# Side-chain swaps in a minibinder against an extensin-like C-terminal domain

The starting design was a 94-residue helical minibinder that lay against its target, an extensin-like C-terminal domain-containing protein, mainly through helices 3 and 4. All structures and outcomes here were computed, and no affinity was measured.

Target sequence: MKPWLCAAGVELRDAVTTWYPDRRTTSDGWLGDARHAARKSDHNPDSTGCVRAIDIDSRLDSSEGLSVYLADQIRICAKTDKRISYVIHNGMIASRILNFKWRKYSGFNKHTKHIHVSFTKAGDKDGRAFDIPLLGGKI

Starting binder: MTFIEKMKEEKKEIEKNVKDIKKVRKLADKFIKKIKAFSSNSKKDYQNLARYSLIIVKRLEFQKIDSKDKKERDKIIEDLKKLYTELKAKYDKN

On binder helix 3, Gln47 and Arg51 met the target's Trp19, Leu54 sat against Pro133, Leu134 and Ile139, and Ile55 touched Leu66. Further along, the binder's Lys58, Arg59 and Phe62 gathered around the target's Tyr69. Helix 4 followed the target's C-terminal loop with Lys81, Tyr84 and Lys88, then reached Trp19 with Tyr91. From helix 1, Lys11 and Glu15 made polar contacts with the target loop bearing Asp61 and Ser63.

Each trial was built on, and compared with, the best design up to that point, called the working design.

## Helix 3 and its flanking contacts

Given R59N/F62W in the first trial, the model expected diminished binding. On helix 3, Arg59 had hydrogen-bonded to the backbone of the target's Glu64 and leaned on Tyr69, whereas the shorter Asn only grazed Ser63 and Glu64. The bulkier Trp62 failed to keep Phe62's contact with Tyr69. Either swap could have been responsible, and neither was kept.

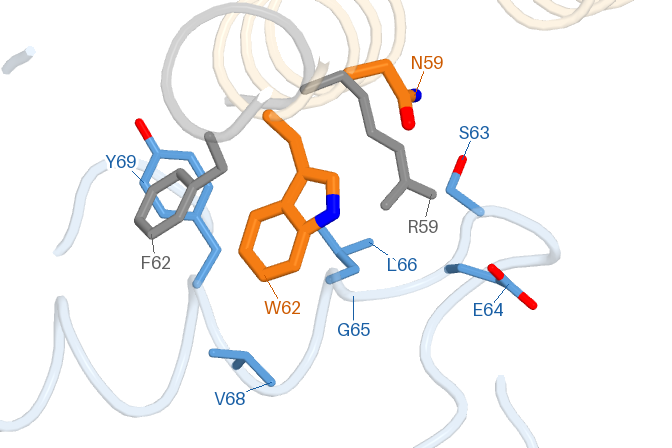
R59N/F62W near target residues Glu64 and Tyr69, with old side chains in gray, new ones in orange and target residues in blue. The close-ups each come from a single predicted structure, whose polar contacts are dashed; the description keeps to bonds found in a majority of the models.

One would expect the next variant, R51K, to bind more tightly than the start. Like Arg, Lys at this helix 3 position donated a hydrogen bond to the backbone of the target's Trp19 and lay against Trp19 and Tyr20. Elsewhere, the binder's Lys88 picked up the target's Gly137. The slimmer Lys may have fitted the aromatic pair more easily, though the nearly unchanged contacts did not explain the gain. This became the working design.

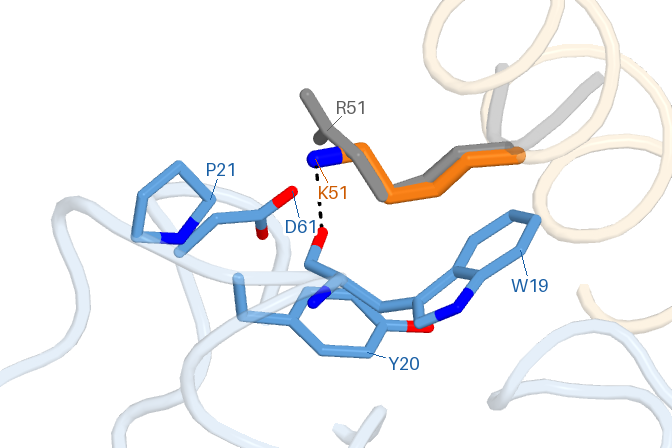
R51K beside the target's Trp19, Tyr20, Pro21 and Asp61.

Introducing E15D/Y91G brought a steep decline in predicted binding. Asp15, one methylene shorter than Glu, lost helix 1's hydrogen bond from that position to the target's Ser63. Gly91 had no side chain to replace Tyr against Trp19, and glycine also tends to destabilize helices. The binder's Arg59 lost its hydrogen bonds to Glu64 and Tyr69 as well. The two swaps could not be judged separately, and both were dropped.

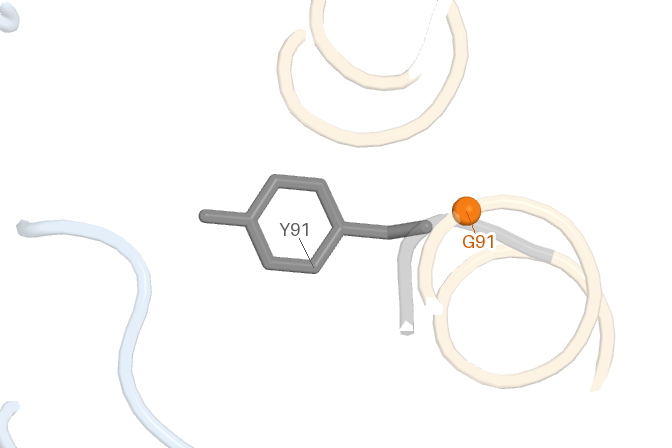
Y91G, with the old binder laid onto the new pose and no target residue close enough to be drawn.

With V57I, predicted affinity fell far below that of the working design. Val57 on helix 3 had made no lasting target contact, and Ile just brushed the target's Ile139, while the binder's Lys88 slipped off Gly137. The extra carbon may have crowded the region, but such small contact changes left the size of the drop unexplained.

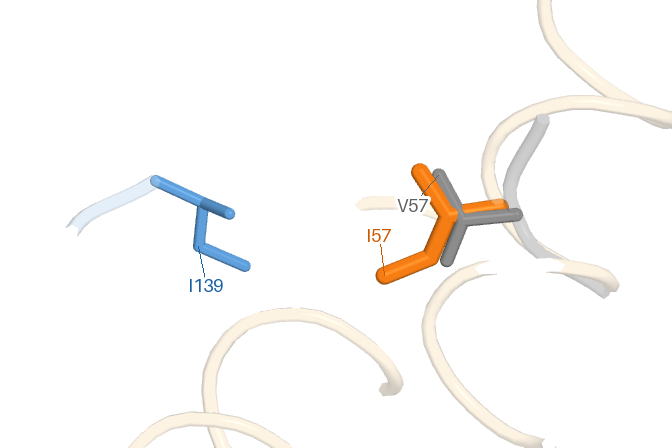
V57I next to the target's Ile139.

## Helix 4 and the target's C-terminal loop

K88I left the design a much weaker binder in the prediction. Lys88 had rested along the target's Gly136 and Gly137 and hydrogen-bonded to the Gly136 backbone. With Ile, the model could not place the binder reliably. Glycines leave their backbone accessible to a long, flexible donor, a role that a branched hydrocarbon cannot fill.

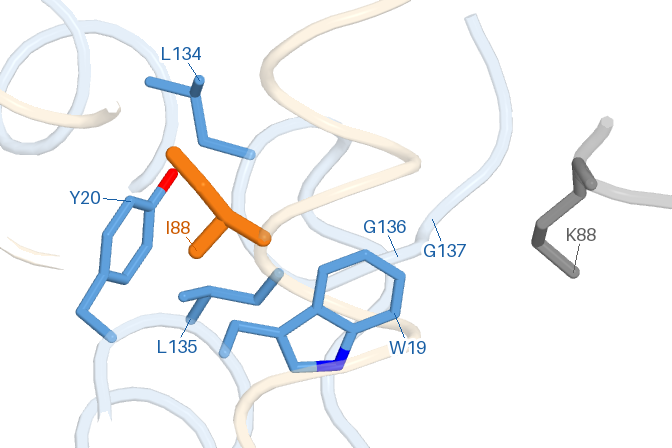
K88I laid onto the earlier design's pose, near the target's Trp19, Gly136 and Gly137.

Given K81E, the model expected essentially unaltered binding. Glu touched the target's Ile139 just as Lys had, suggesting that this contact relied on the side chain's carbon stem and cared little about its charge. Elsewhere, the binder's Lys88 gained contact with Lys138, and Arg59 lost its bond to the Glu64 backbone. The working design kept Lys81.

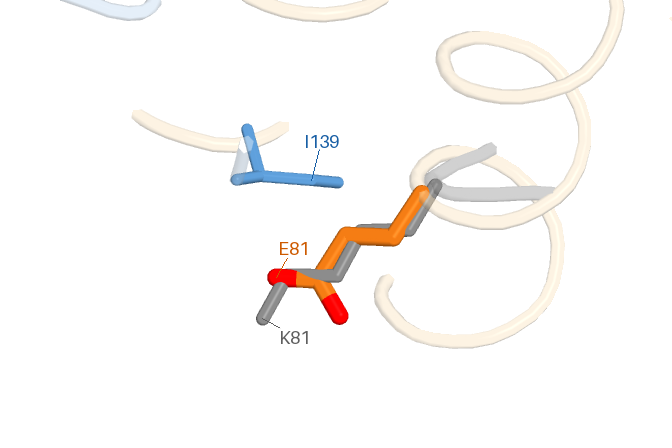
K81E against the target's Ile139.

One would expect K88N to bind far more weakly than the working design. Asn can donate hydrogen bonds, but it lost the one to the target's Gly136 and only skimmed Gly137 and Lys138. Across the interface, the binder's Arg59 came away from both Glu64 and Tyr69. Together with K88I, this suggested that position 88 needed reach as well as polarity.

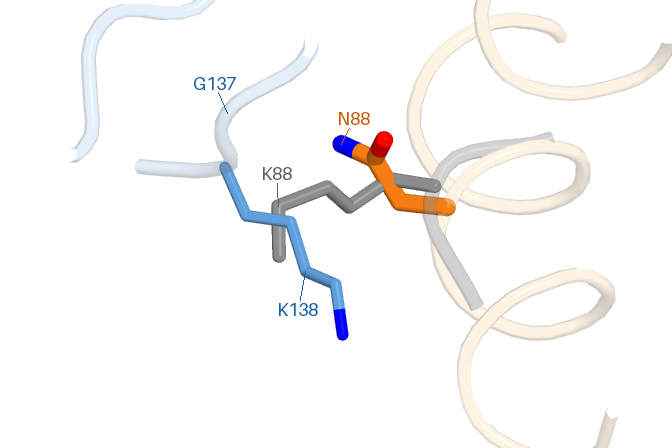
K88N near the target's Gly137 and Lys138, with the old binder laid onto the new pose.

The double swap Y84T/K88T produced a sharp decline in predicted binding. Tyr84 had hydrogen-bonded to the backbone of the target's Pro133 and Gly137 while touching Ile139, and Lys88 had held Gly136. With two short threonines, no dependable binding arrangement emerged. Since changing Lys88 alone had already been so costly, this trial could not establish how much Tyr84 mattered.

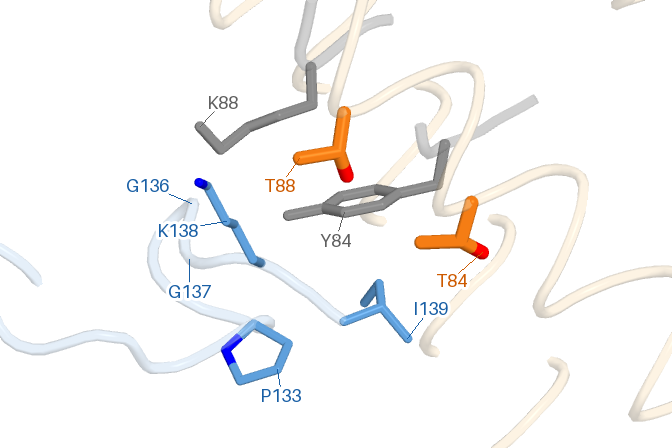
Y84T/K88T along the target loop containing Pro133, Gly136, Gly137 and Ile139.

## Around the target's Trp19 and Ile139

Predicted affinity for Q47V was greatly diminished. In the working design, Gln47 on helix 3 both touched the target's Trp19 and hydrogen-bonded to the backbone of Thr18. Val kept the ring contact but had no polar group for the bond. The binder's Lys88 gained contact with Lys138, which evidently did not compensate.

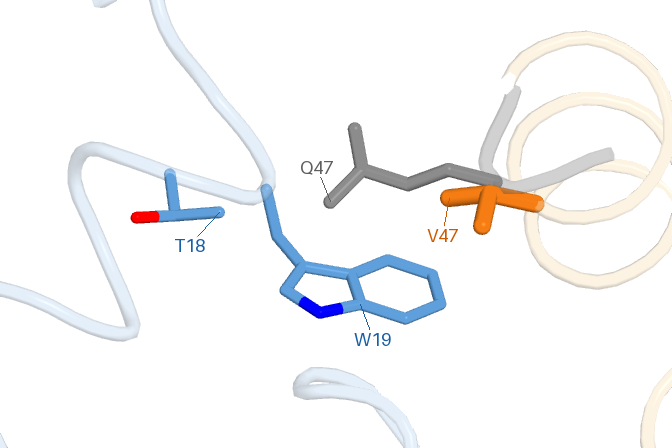
Q47V beside the target's Thr18 and Trp19.

Q47Y made for a far weaker predicted binder, one that the model could not dock with any certainty. Tyr offered a hydroxyl and a ring, but its rigid bulk probably could not reproduce Gln's fit against the target's Thr18 and Trp19. Both trials at this position pointed toward a slender, flexible polar side chain.

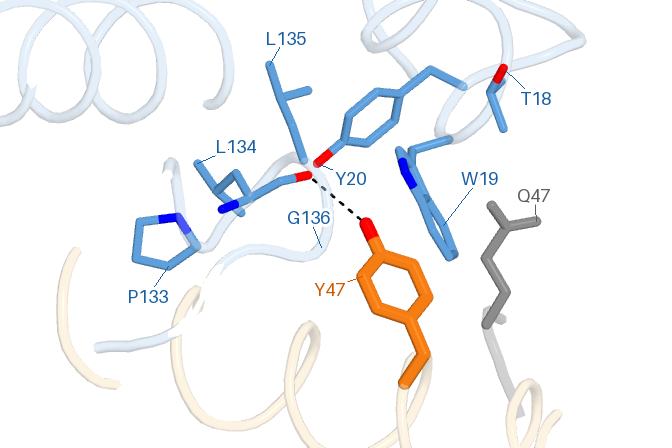
Q47Y with the target's Thr18, Trp19, Tyr20 and the stretch from Pro133 to Gly136.

Given T85S, the model expected reduced binding. Thr85 on helix 4 had made only glancing contact with the target's Ile139, and Ser, lacking the methyl group, made none that lasted. The binder's Lys88 again picked up Lys138. The methyl may have helped cover the edge of Ile139, though the evidence was thin.

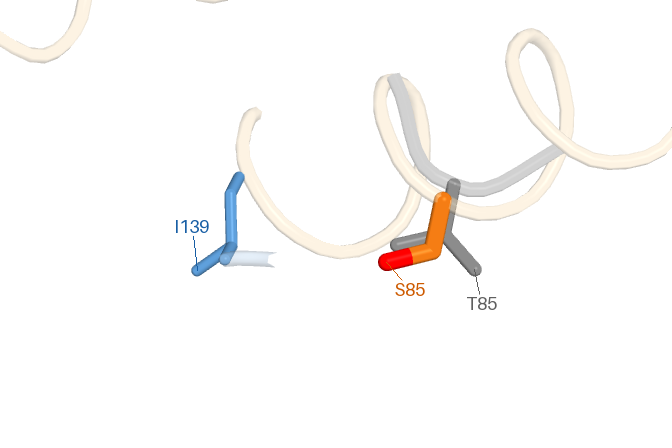
T85S near the target's Ile139.

One would expect E15S/K51V to bind much more weakly than the working design. Ser15 lost the hydrogen bond to the target's Ser63, as did the binder's unchanged Lys11. Val51 still touched Trp19 and Tyr20 but could not bond to the Trp19 backbone as Arg and Lys had. Polar links vanished at two sites together, so neither swap could take the blame alone.

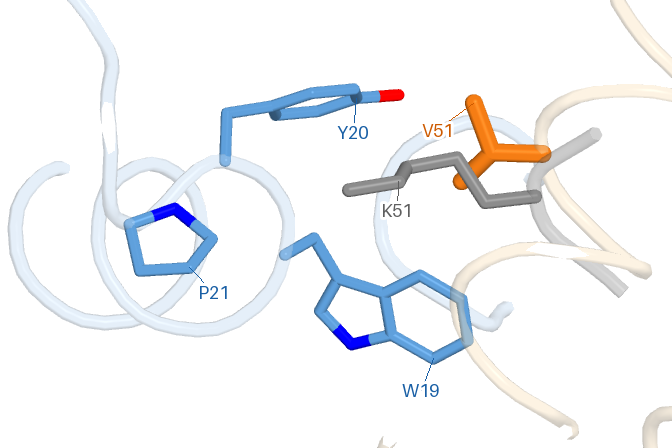
K51V against the target's Trp19, Tyr20 and Pro21.

## The face of helix 3 toward Leu134 and Tyr69

Introducing L54A gave no real shift in predicted binding. Leu54 had nestled against the target's Pro133, Leu134 and Ile139, which Ala scarcely reached. However, the binder's Val57 now met Ile139, perhaps making up for the lost bulk. Lys88 left Gly137, so that contact appeared dispensable. The working design kept Leu for the next trial.

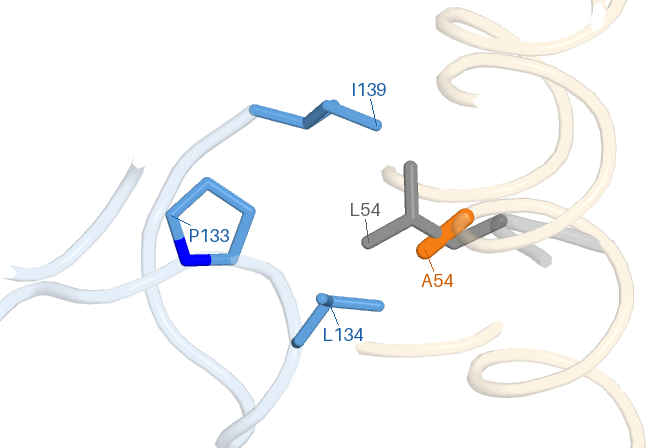
L54A facing the target's Pro133, Leu134 and Ile139.

With R59E, predicted affinity was lower than the working design's. Glu still touched and hydrogen-bonded to the target's Tyr69, but lost Arg's bond to the Glu64 backbone. That bond had also vanished in the K81E trial without an evident cost, so it was probably not the whole explanation. Putting a negative charge near the target's acidic Glu64 may have contributed.

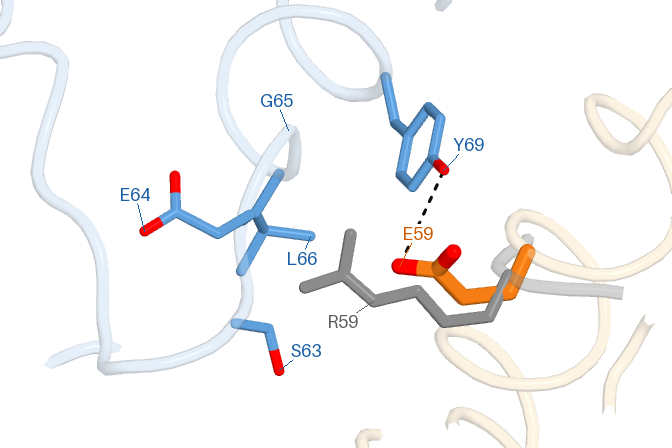
R59E near the target's Ser63, Glu64 and Tyr69.

L54V/N94L left the design a stronger predicted binder. Val54 kept all of Leu's partners, the target's Pro133, Leu134 and Ile139, while position 94 at the binder's tail had no steady contact before or after. The binder's Val57 gained Ile139, Phe62 gained Asp72 and Lys88 gained Trp19, although Arg59 lost its Tyr69 hydrogen bond and Lys88 left Gly137.

A smaller hydrophobic residue at 54 may have let the helix settle closer, but neither swap was tested alone. Both were carried into the working design.

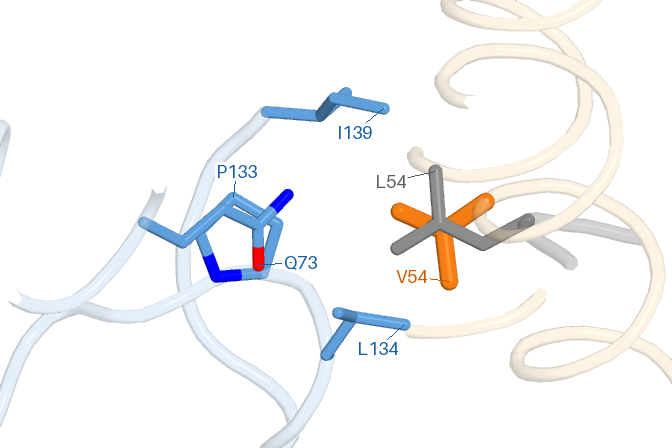
L54V among the target's Gln73, Pro133, Leu134 and Ile139.

Given K58M, the model expected improved binding. In the working design, Lys58 lay against the target's Tyr69 and Gln73 and formed a salt bridge with Asp72. Met gave up the bridge and kept the other contacts, while the binder's Arg59 regained its hydrogen bond to Tyr69. A flexible nonpolar chain plausibly suited the aromatic surface better, since partly burying a charge can cost more than a salt bridge repays. The swap joined the working design.

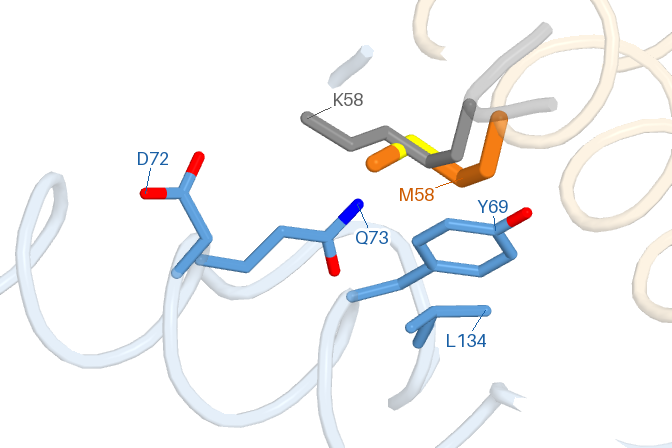
K58M beside the target's Tyr69, Asp72, Gln73 and Leu134.

One would expect R59Y/Y84E to bind far more weakly, and the model found no trustworthy placement for it. Arg59 had bonded to the target's Glu64 backbone and Tyr69, an arrangement a rigid Tyr would struggle to copy. Glu84 lacked both the ring and the hydroxyl donor of the Tyr that had engaged Pro133, Gly137 and Ile139. With both sites changed together, their shares of the loss stayed unknown, and the pair was discarded.

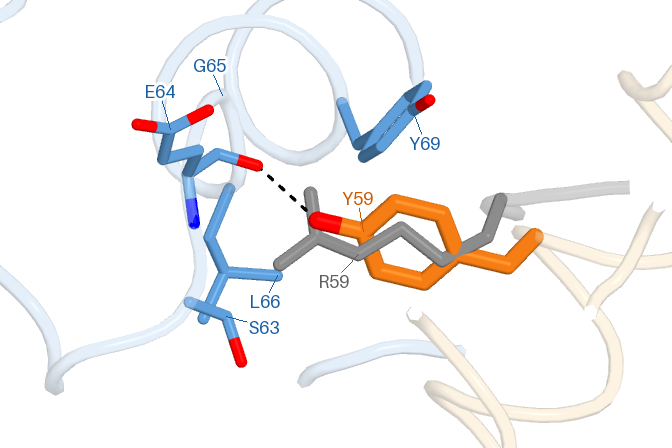
R59Y near the target's Glu64, Leu66 and Tyr69.

## The whole interface

The best design overall carried R51K/L54V/K58M/N94L. It was predicted to bind far better than the start, with a confidently modelled interface.

Final binder: MTFIEKMKEEKKEIEKNVKDIKKVRKLADKFIKKIKAFSSNSKKDYQNLAKYSVIIVMRLEFQKIDSKDKKERDKIIEDLKKLYTELKAKYDKL

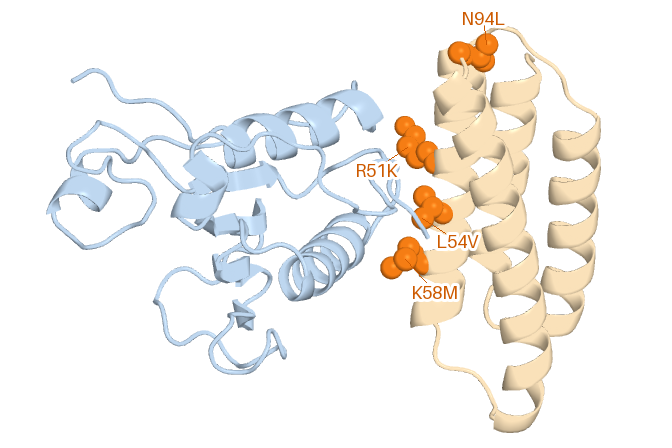
The final complex, with the target in pale blue, the binder in pale orange and side chains that differ from the start as orange spheres.

The predictions favored long polar side chains that could lie along the target and reach its exposed backbone: the binder's Gln47 to Thr18, Lys51 to Trp19, Arg59 to Glu64 and Lys88 to Gly136. Single swaps argued most strongly for keeping Gln47 and Lys88. Lys was preferred to Arg at 51, and Arg to Glu at 59.

Between those anchors, the model favored moderately sized nonpolar residues, with the binder's Met58 against Tyr69 and Val54 and Val57 at the patch around Ile139. Val54 earned its place only alongside Leu94. The binder's Tyr84, Phe62, Tyr91 and Glu15 were worth retaining, although each was changed only in a pair, while position 81 accepted either charge.

The changes to avoid, going by these predictions, were short or purely hydrocarbon replacements for the backbone-binding residues, an aromatic ring at 47, extra bulk at 57, an acid at 59 and removal of Thr85's methyl group.